The surface of RimP covered by this nanobody is a patch of β-strands and adjoining loops, where hydrophobic and charged side chains lie beside exposed backbone. The target is ribosome maturation factor RimP from Porphyromonas, possibly a single domain of it.

Target sequence: MSLDTAIIEKYIQELLSPEEFIVKITLSPSNDIDVIIDSEKGITIERCVTLSKEFEKSFNRDETDFSLQIGSACLTSPFSHPRQYQKHIGKPVRVITKEGVRFDGVLKSYNENSFCVVCSELVKSPDGRHRKRHYQDVEHIFRYEEIKSTTYRFD

Starting nanobody: QVQLVESGGGLVQAGDSLRLSCAASGRTISDYDMAWFRQAPGKEREFVAAIIDDDIFTYYADSVRGRFTISKDNAKNTVNLRMNSLKSEDTAIYYCAATESRGKLVFGNPDEYDYWGQGTQVTVSS

Computed backbone of the complex, before any changes:
Amino acid sequence: MSLDTAIIEKYIQELLSPEEFIVKITLSPSNDIDVIIDSEKGITIERCVTLSKEFEKSFNRDETDFSLQIGSACLTSPFSHPRQYQKHIGKPVRVITKEGVRFDGVLKSYNENSFCVVCSELVKSPDGRHRKRHYQDVEHIFRYEEIKSTTYRFD
Amino acid sequence: QVQLVESGGGLVQAGDSLRLSCAASGRTISDYDMAWFRQAPGKEREFVAAIIDDDIFTYYADSVRGRFTISKDNAKNTVNLRMNSLKSEDTAIYYCAATESRGKLVFGNPDEYDYWGQGTQVTVSS
């Protein structure tokens, strides 16, 4: 009778194509279900509507009262799934750490524990005088737990 | 290149609110990452708040989080700091700071910021 996120995840996962994945599921005490989907190729509003209809066929509404919203991840939303990193390899990202540092760069690679971003960074003159800005590419490896957010950067 | 002038400081009582303003000239503030710092007598400058990423992201020191709000007004070319629930330990000269947007920025490090205002005194009596 009662819904939980594991049951919802199982049913949604069975409806997804191979390039689609669940980013987030929330379930309120009043059975308000909110599902965020993403896709390696992008996902349309029509696809979200189709998924909603297919999910409702899987559940007997006479036995379970719920509300359902299935939507796509916003391009500017923080990454919360490893495949969002895969989707953005070679693309511009913004990383903000929990310690208050911003890194704008290009996502180079990722694995289960960490990811790498190449940033163009200012290099100070060794003599300490006023100097022209000097930039060089620096690789940074981040553990996911150090990160407040990672987002796609339009530019 | 950009010139910064703070205003809005003064003497207030604990619990009061105050709004600081930082007027920029010479350049538009949309090209800069902006922050407020403060300095009490005999202390080093202390980070208060930053506003970056074209107003999308704000970051606050733990001591002011929930009480202070930083914002930009691009039409007036100002950066503002609304300070609520002021405490005696908030007494300081408050400085507006700016730096050109770049790929890496340590929000709370004053050495990251190239341009500074003259400061405005905030005094909170108990």

Residues are numbered sequentially along each chain, not by an antibody scheme. All structures and binding effects here are model predictions, and experiments might show otherwise.

The binder's CDR3 runs along the target's G100 to D104, pairing backbone with backbone. CDR2 lies against the target's I96 and K148, while the binder's D33, D53 and E100 form salt bridges with the target's R102, R94 and R133, respectively. Each variant is compared with the template, the best design up to that point. Mutations always refer to the binder.

## Variant 1: S101V+L105Q

In CDR3, S101 only grazes the target's R102, whereas L105 packs against that arginine and hydrogen-bonds to it through the backbone. The predicted effect is strongly negative, and no reliable pose emerges. Glutamine may be a poor substitute for leucine against the arginine's hydrocarbon stem, though the valine could also contribute.

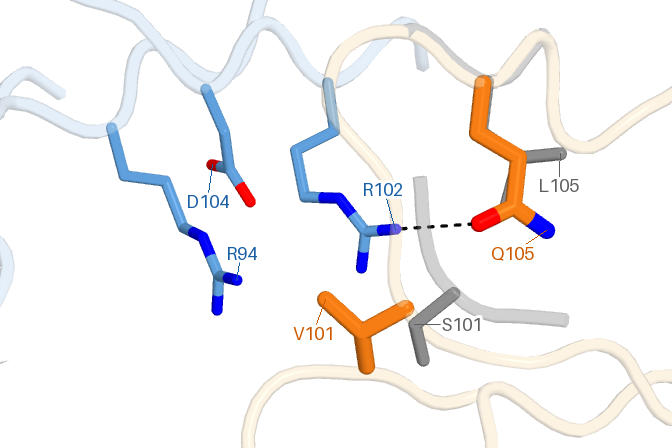
S101V+L105Q near the target's R94, R102 and D104, with old side chains gray, new ones orange and target residues blue. In every panel, a dashed line is a polar contact in that particular model; the text goes by what most predictions agree on, which may be fewer bonds.

## Variant 2: F57L+F107D

F57 in CDR2 rests on the target's I96 and K148. F107 in CDR3 covers the target's I96, G100 and R102 and shares a backbone hydrogen bond with G100. The pair is computed to be highly unfavorable, leaving the binder's placement uncertain. Removing both rings and bringing a charge toward I96 probably dismantles a hydrophobic cluster.

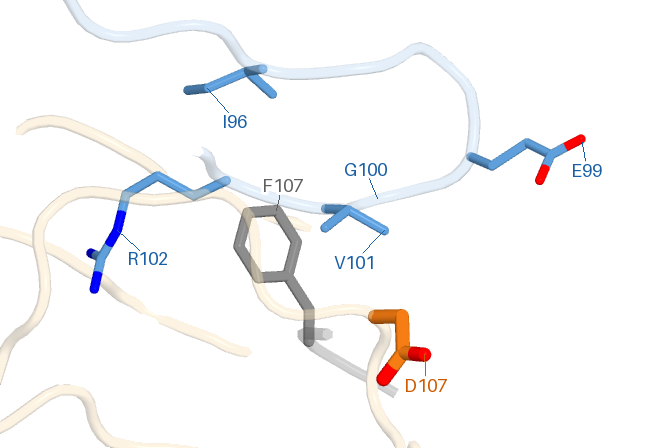
F107D, overlaid on the template's pose, with the target's I96 and E99 to R102.

## Variant 3: S101W+D114T

S101 has marginal contact with the target's R102, and D114, later in CDR3, has no lasting contact. The prediction is essentially unchanged, so the template stays. W101 packs on the target's D104 and hydrogen-bonds to it, while T114 remains uninvolved. Added contacts evidently need not bring a net gain.

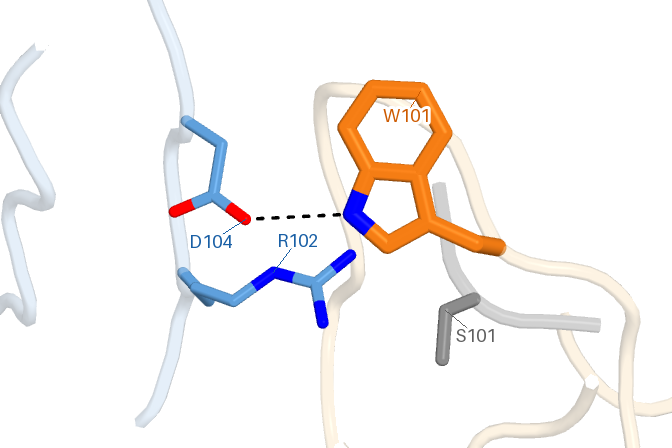
S101W with the target's R102 and D104.

## Variant 4: T99E+L105Y

T99 in CDR3 makes no persistent contact, and L105 lies against the target's R102. This variant comes out far behind in the prediction, with no dependable pose. Tyrosine may be too large for the leucine's place, or the new charge may disturb the loop.

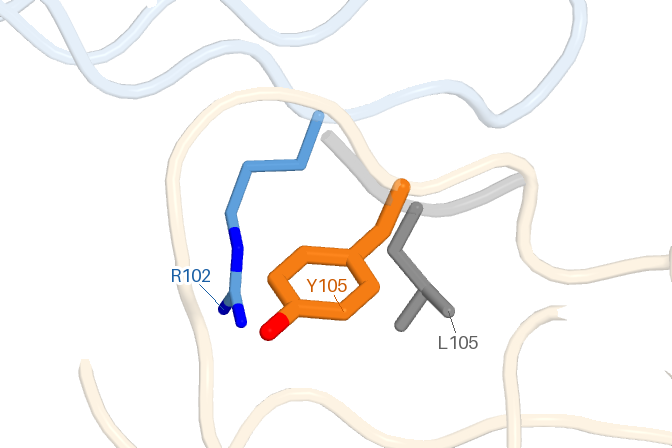
L105Y beside the target's R102.

## Variant 5: L105W

Here L105, with its packing and backbone bond to the target's R102, changes alone. The predicted effect is sharply negative, and the complex cannot be modelled with confidence. Since tryptophan is also hydrophobic, the position probably selects for size and shape as well.

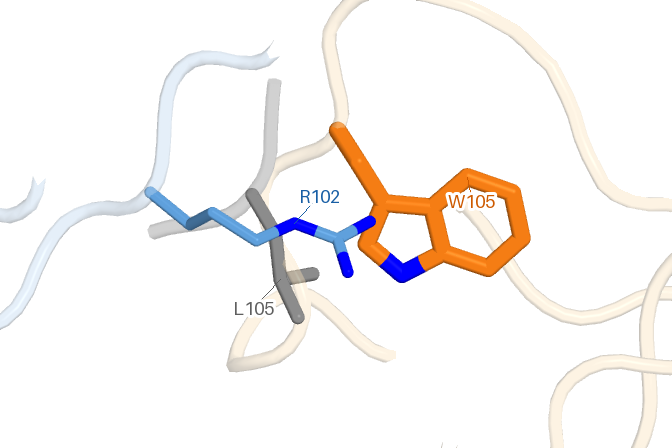
L105W beside the target's R102.

## Variant 6: G103A

G103 in CDR3 forms a backbone hydrogen bond with the target's D104. The mutation is computed to be favorable, and it enters the template. A103 keeps the same bond and adds no contact, so the contacts do not explain the gain. Alanine may restrict the loop's flexibility in a shape suited to pairing.

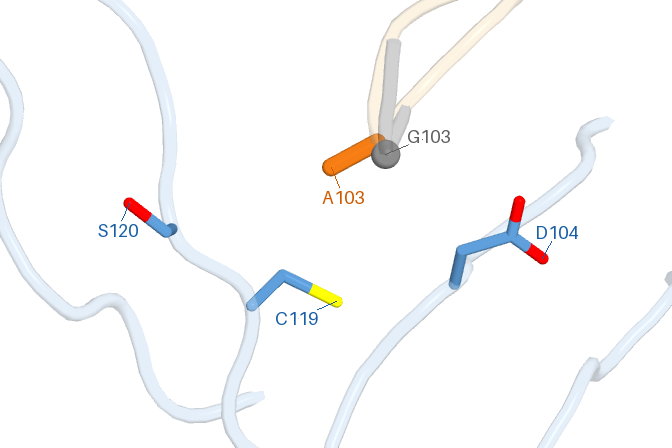
G103A with the target's D104, C119 and S120.

## Variant 7: A103L+L105K

A103 pairs with the backbone of the target's D104, and L105 with that of the target's R102, on which it also packs. The variant falls far behind in the prediction and has no trustworthy pose. Lysine would put a positive charge beside an arginine, and leucine at 103 may crowd the paired strands. Either could be responsible.

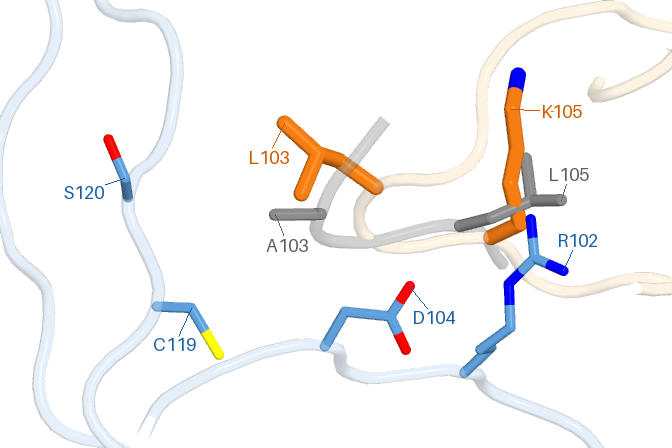
A103L+L105K with the target's R102, D104, C119 and S120.

## Variant 8: L105Y+V106N

These CDR3 neighbors pack on adjacent target residues, L105 on R102 and V106 on V101. Replacing both is computed to be very unfavorable, and no clear binding mode remains. Besides the bulk of tyrosine, a plausible cost is that asparagine is polar and less suited than valine to an extended strand.

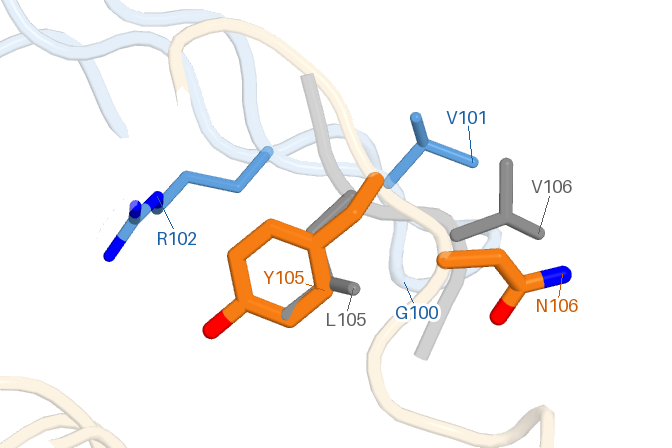
L105Y+V106N with the target's G100, V101 and R102.

## Variant 9: D54Y

D54 in CDR2 has no stable contact with the target. The predicted effect is negative. Y54 finds no partner either, so direct contacts offer no explanation. In this template, the mutation may simply remove a negative charge that complements the basic surface nearby.

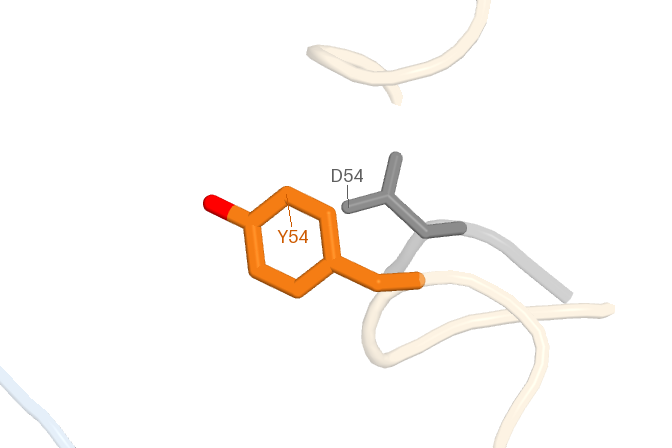
D54Y, with no target residue close enough to be drawn.

## Variant 10: Y59K+F107N

Y59 in CDR2 packs on the target's G100 and hydrogen-bonds to the backbone of the target's K98. F107 spans the target's I96, G100 and R102. The variant comes out behind in the prediction. K59 and N107 hydrogen-bond to the target backbone at E99 and G100, respectively, but the packing of both rings is gone. The binder's I52 and D53 now reach the target's I96, and I52 gains a hydrogen bond with the target's R102, apparently without making up the loss.

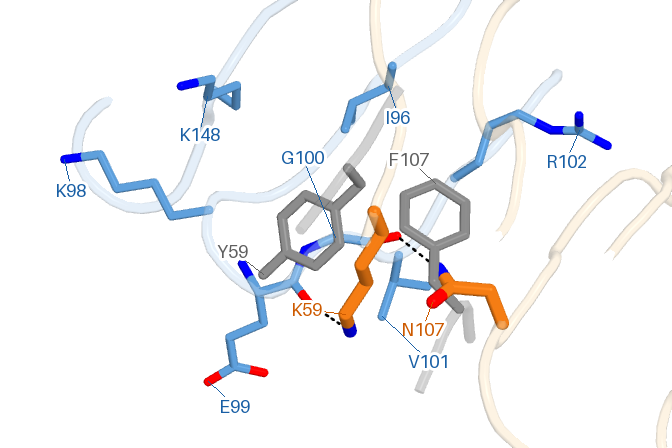
Y59K+F107N with the target's I96, K98 to R102, and K148.

## Variant 11: Y59L+F107L

The same rings, both lying over the target's G100, become leucines. This is computed to be unfavorable. L59 scarcely reaches G100 and loses the bond to the target's K98, while L107 retains only its backbone bond. Glycine has no side chain, so flat rings probably cover it better than branched aliphatic groups do.

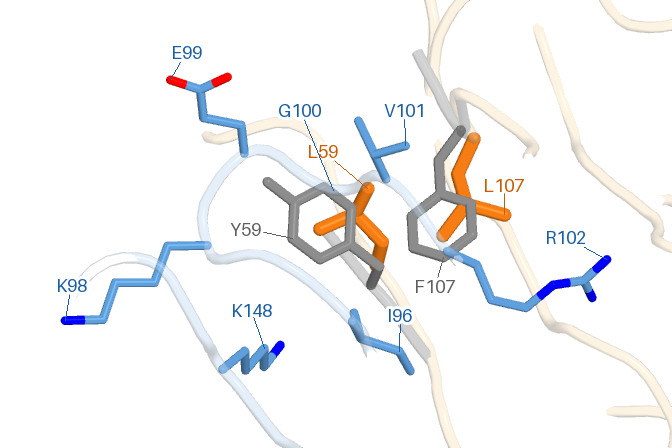
Y59L+F107L with the target's I96, K98 to R102, and K148.

## Variant 12: I52T+F57Y

In CDR2, I52 packs on the target's R102, and F57 on the target's I96 and K148. The predicted effect is positive, and both mutations are carried forward. Y57 preserves the ring's contacts, T52 just brushes the target's R94 and R102, and the binder's D54 gains a salt bridge with R94. The smaller threonine may let the loop settle toward R94, although neither mutation is tested alone.

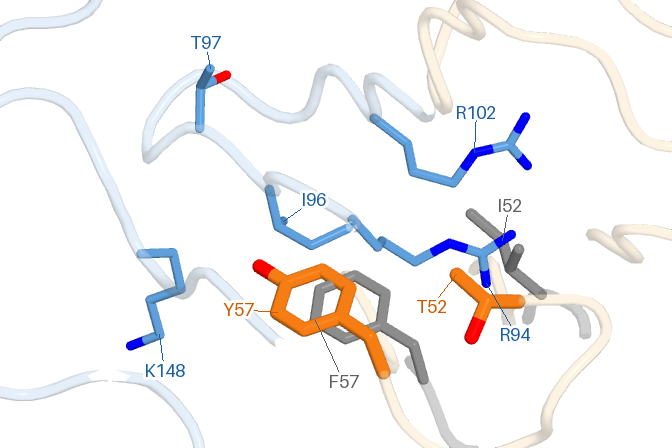
I52T+F57Y with the target's R94, I96, T97, R102 and K148.

## Variant 13: L105I+F107S

L105 and F107 both pack on the target's R102 and pair with the target backbone, and F107 also covers the target's I96 and G100. The prediction puts this variant far behind, with its pose unresolved. Serine gives up the ring's surface and isoleucine branches closer to the backbone, but their separate costs are unknown.

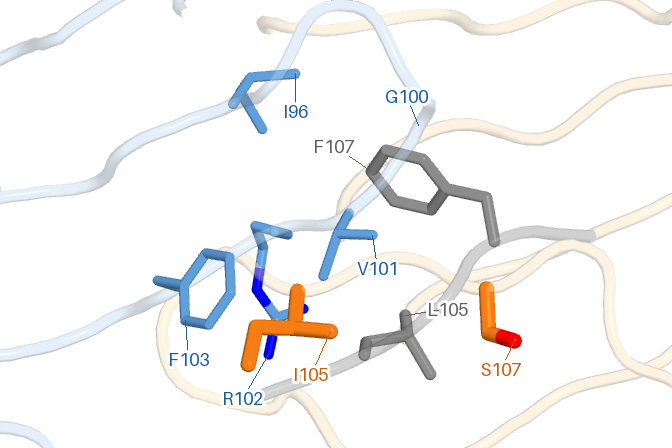
L105I+F107S, overlaid on the template's pose, with the target's I96 and G100 to F103.

## Variant 14: F107R

F107, seated on the target's I96, G100 and R102, now changes alone. The result is computed to be strongly unfavorable, with no convincing pose. Arginine likely fails to replace the ring's nonpolar packing and may be repelled by the target's R102.

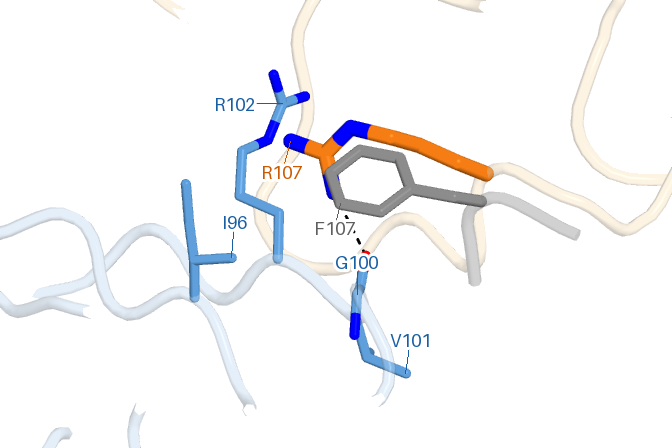
F107R with the target's I96, G100, V101 and R102.

## Variant 15: D54Y+S101G

In the current template, D54 forms a salt bridge with the target's R94, and S101 lightly touches the target's R94 and R102. The variant comes out ahead in the prediction and becomes the template. Y54 packs on R94, while the binder's D55 both packs on it and takes over the salt bridge. G101 makes no steady contact, and the binder's F107 loses its packing on the target's I96.

Unlike in variant 9, the tyrosine has an arginine to lie against. The earlier CDR2 mutations or the room left by glycine may allow this, so D54Y cannot take the credit alone.

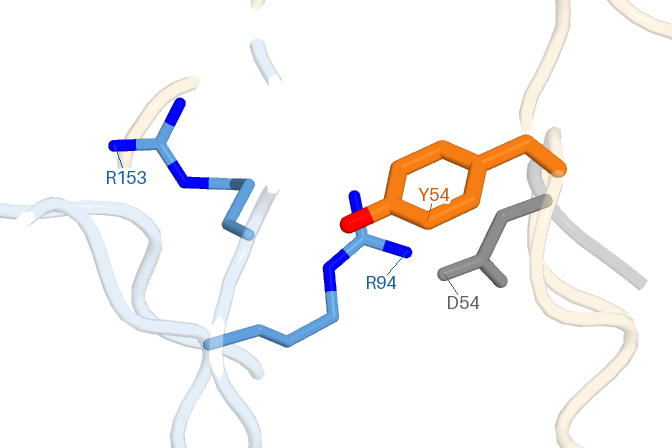
D54Y with the target's R94 and R153.

## The resulting design

The best design overall carries I52T+D54Y+F57Y+S101G+G103A. It comes out far ahead of the starting nanobody in the prediction, and its interface is modelled with confidence.

Final nanobody: QVQLVESGGGLVQAGDSLRLSCAASGRTISDYDMAWFRQAPGKEREFVAAITDYDIYTYYADSVRGRFTISKDNAKNTVNLRMNSLKSEDTAIYYCAATEGRAKLVFGNPDEYDYWGQGTQVTVSS

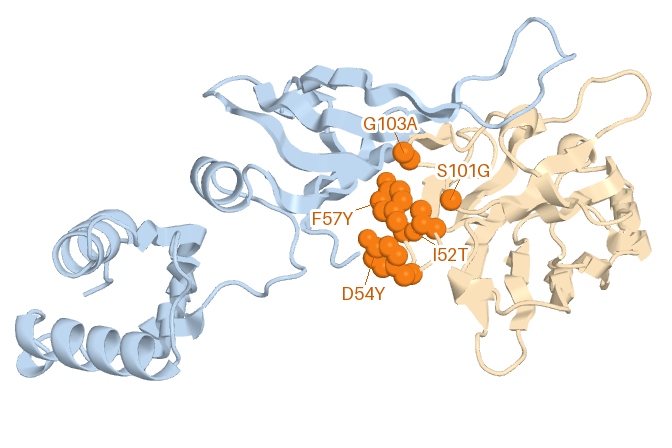
The final complex, with the target pale blue, the binder pale orange and side chains that differ from the start as orange spheres.

## What this surface asks of a binder

The predictions favor a CDR3 whose positions 103, 105 and 107 pair with the target backbone at D104, R102 and G100. They prefer alanine to glycine at 103, and favor keeping leucine at 105 and phenylalanine at 107. Between these, the binder's K104 packs on the target's V101, F103 and E121, and its V106 on the target's V101.

The favored design also places aromatic rings at 57, over the target's I96 and K148, and at 59, over the target's E99 and G100. The binder's D33 pairs with the target's R102, while its D53, Y54 and D55 surround the target's R94. The aspartates themselves are not varied at 33, 53 or 55, and tyrosine at 54 is favored only alongside T52, Y57 and G101.

The predictions argue most directly against a bulky tryptophan at 105 and a positive charge at 107. More broadly, every variant that replaces L105 or F107 falls behind, making these the residues to preserve.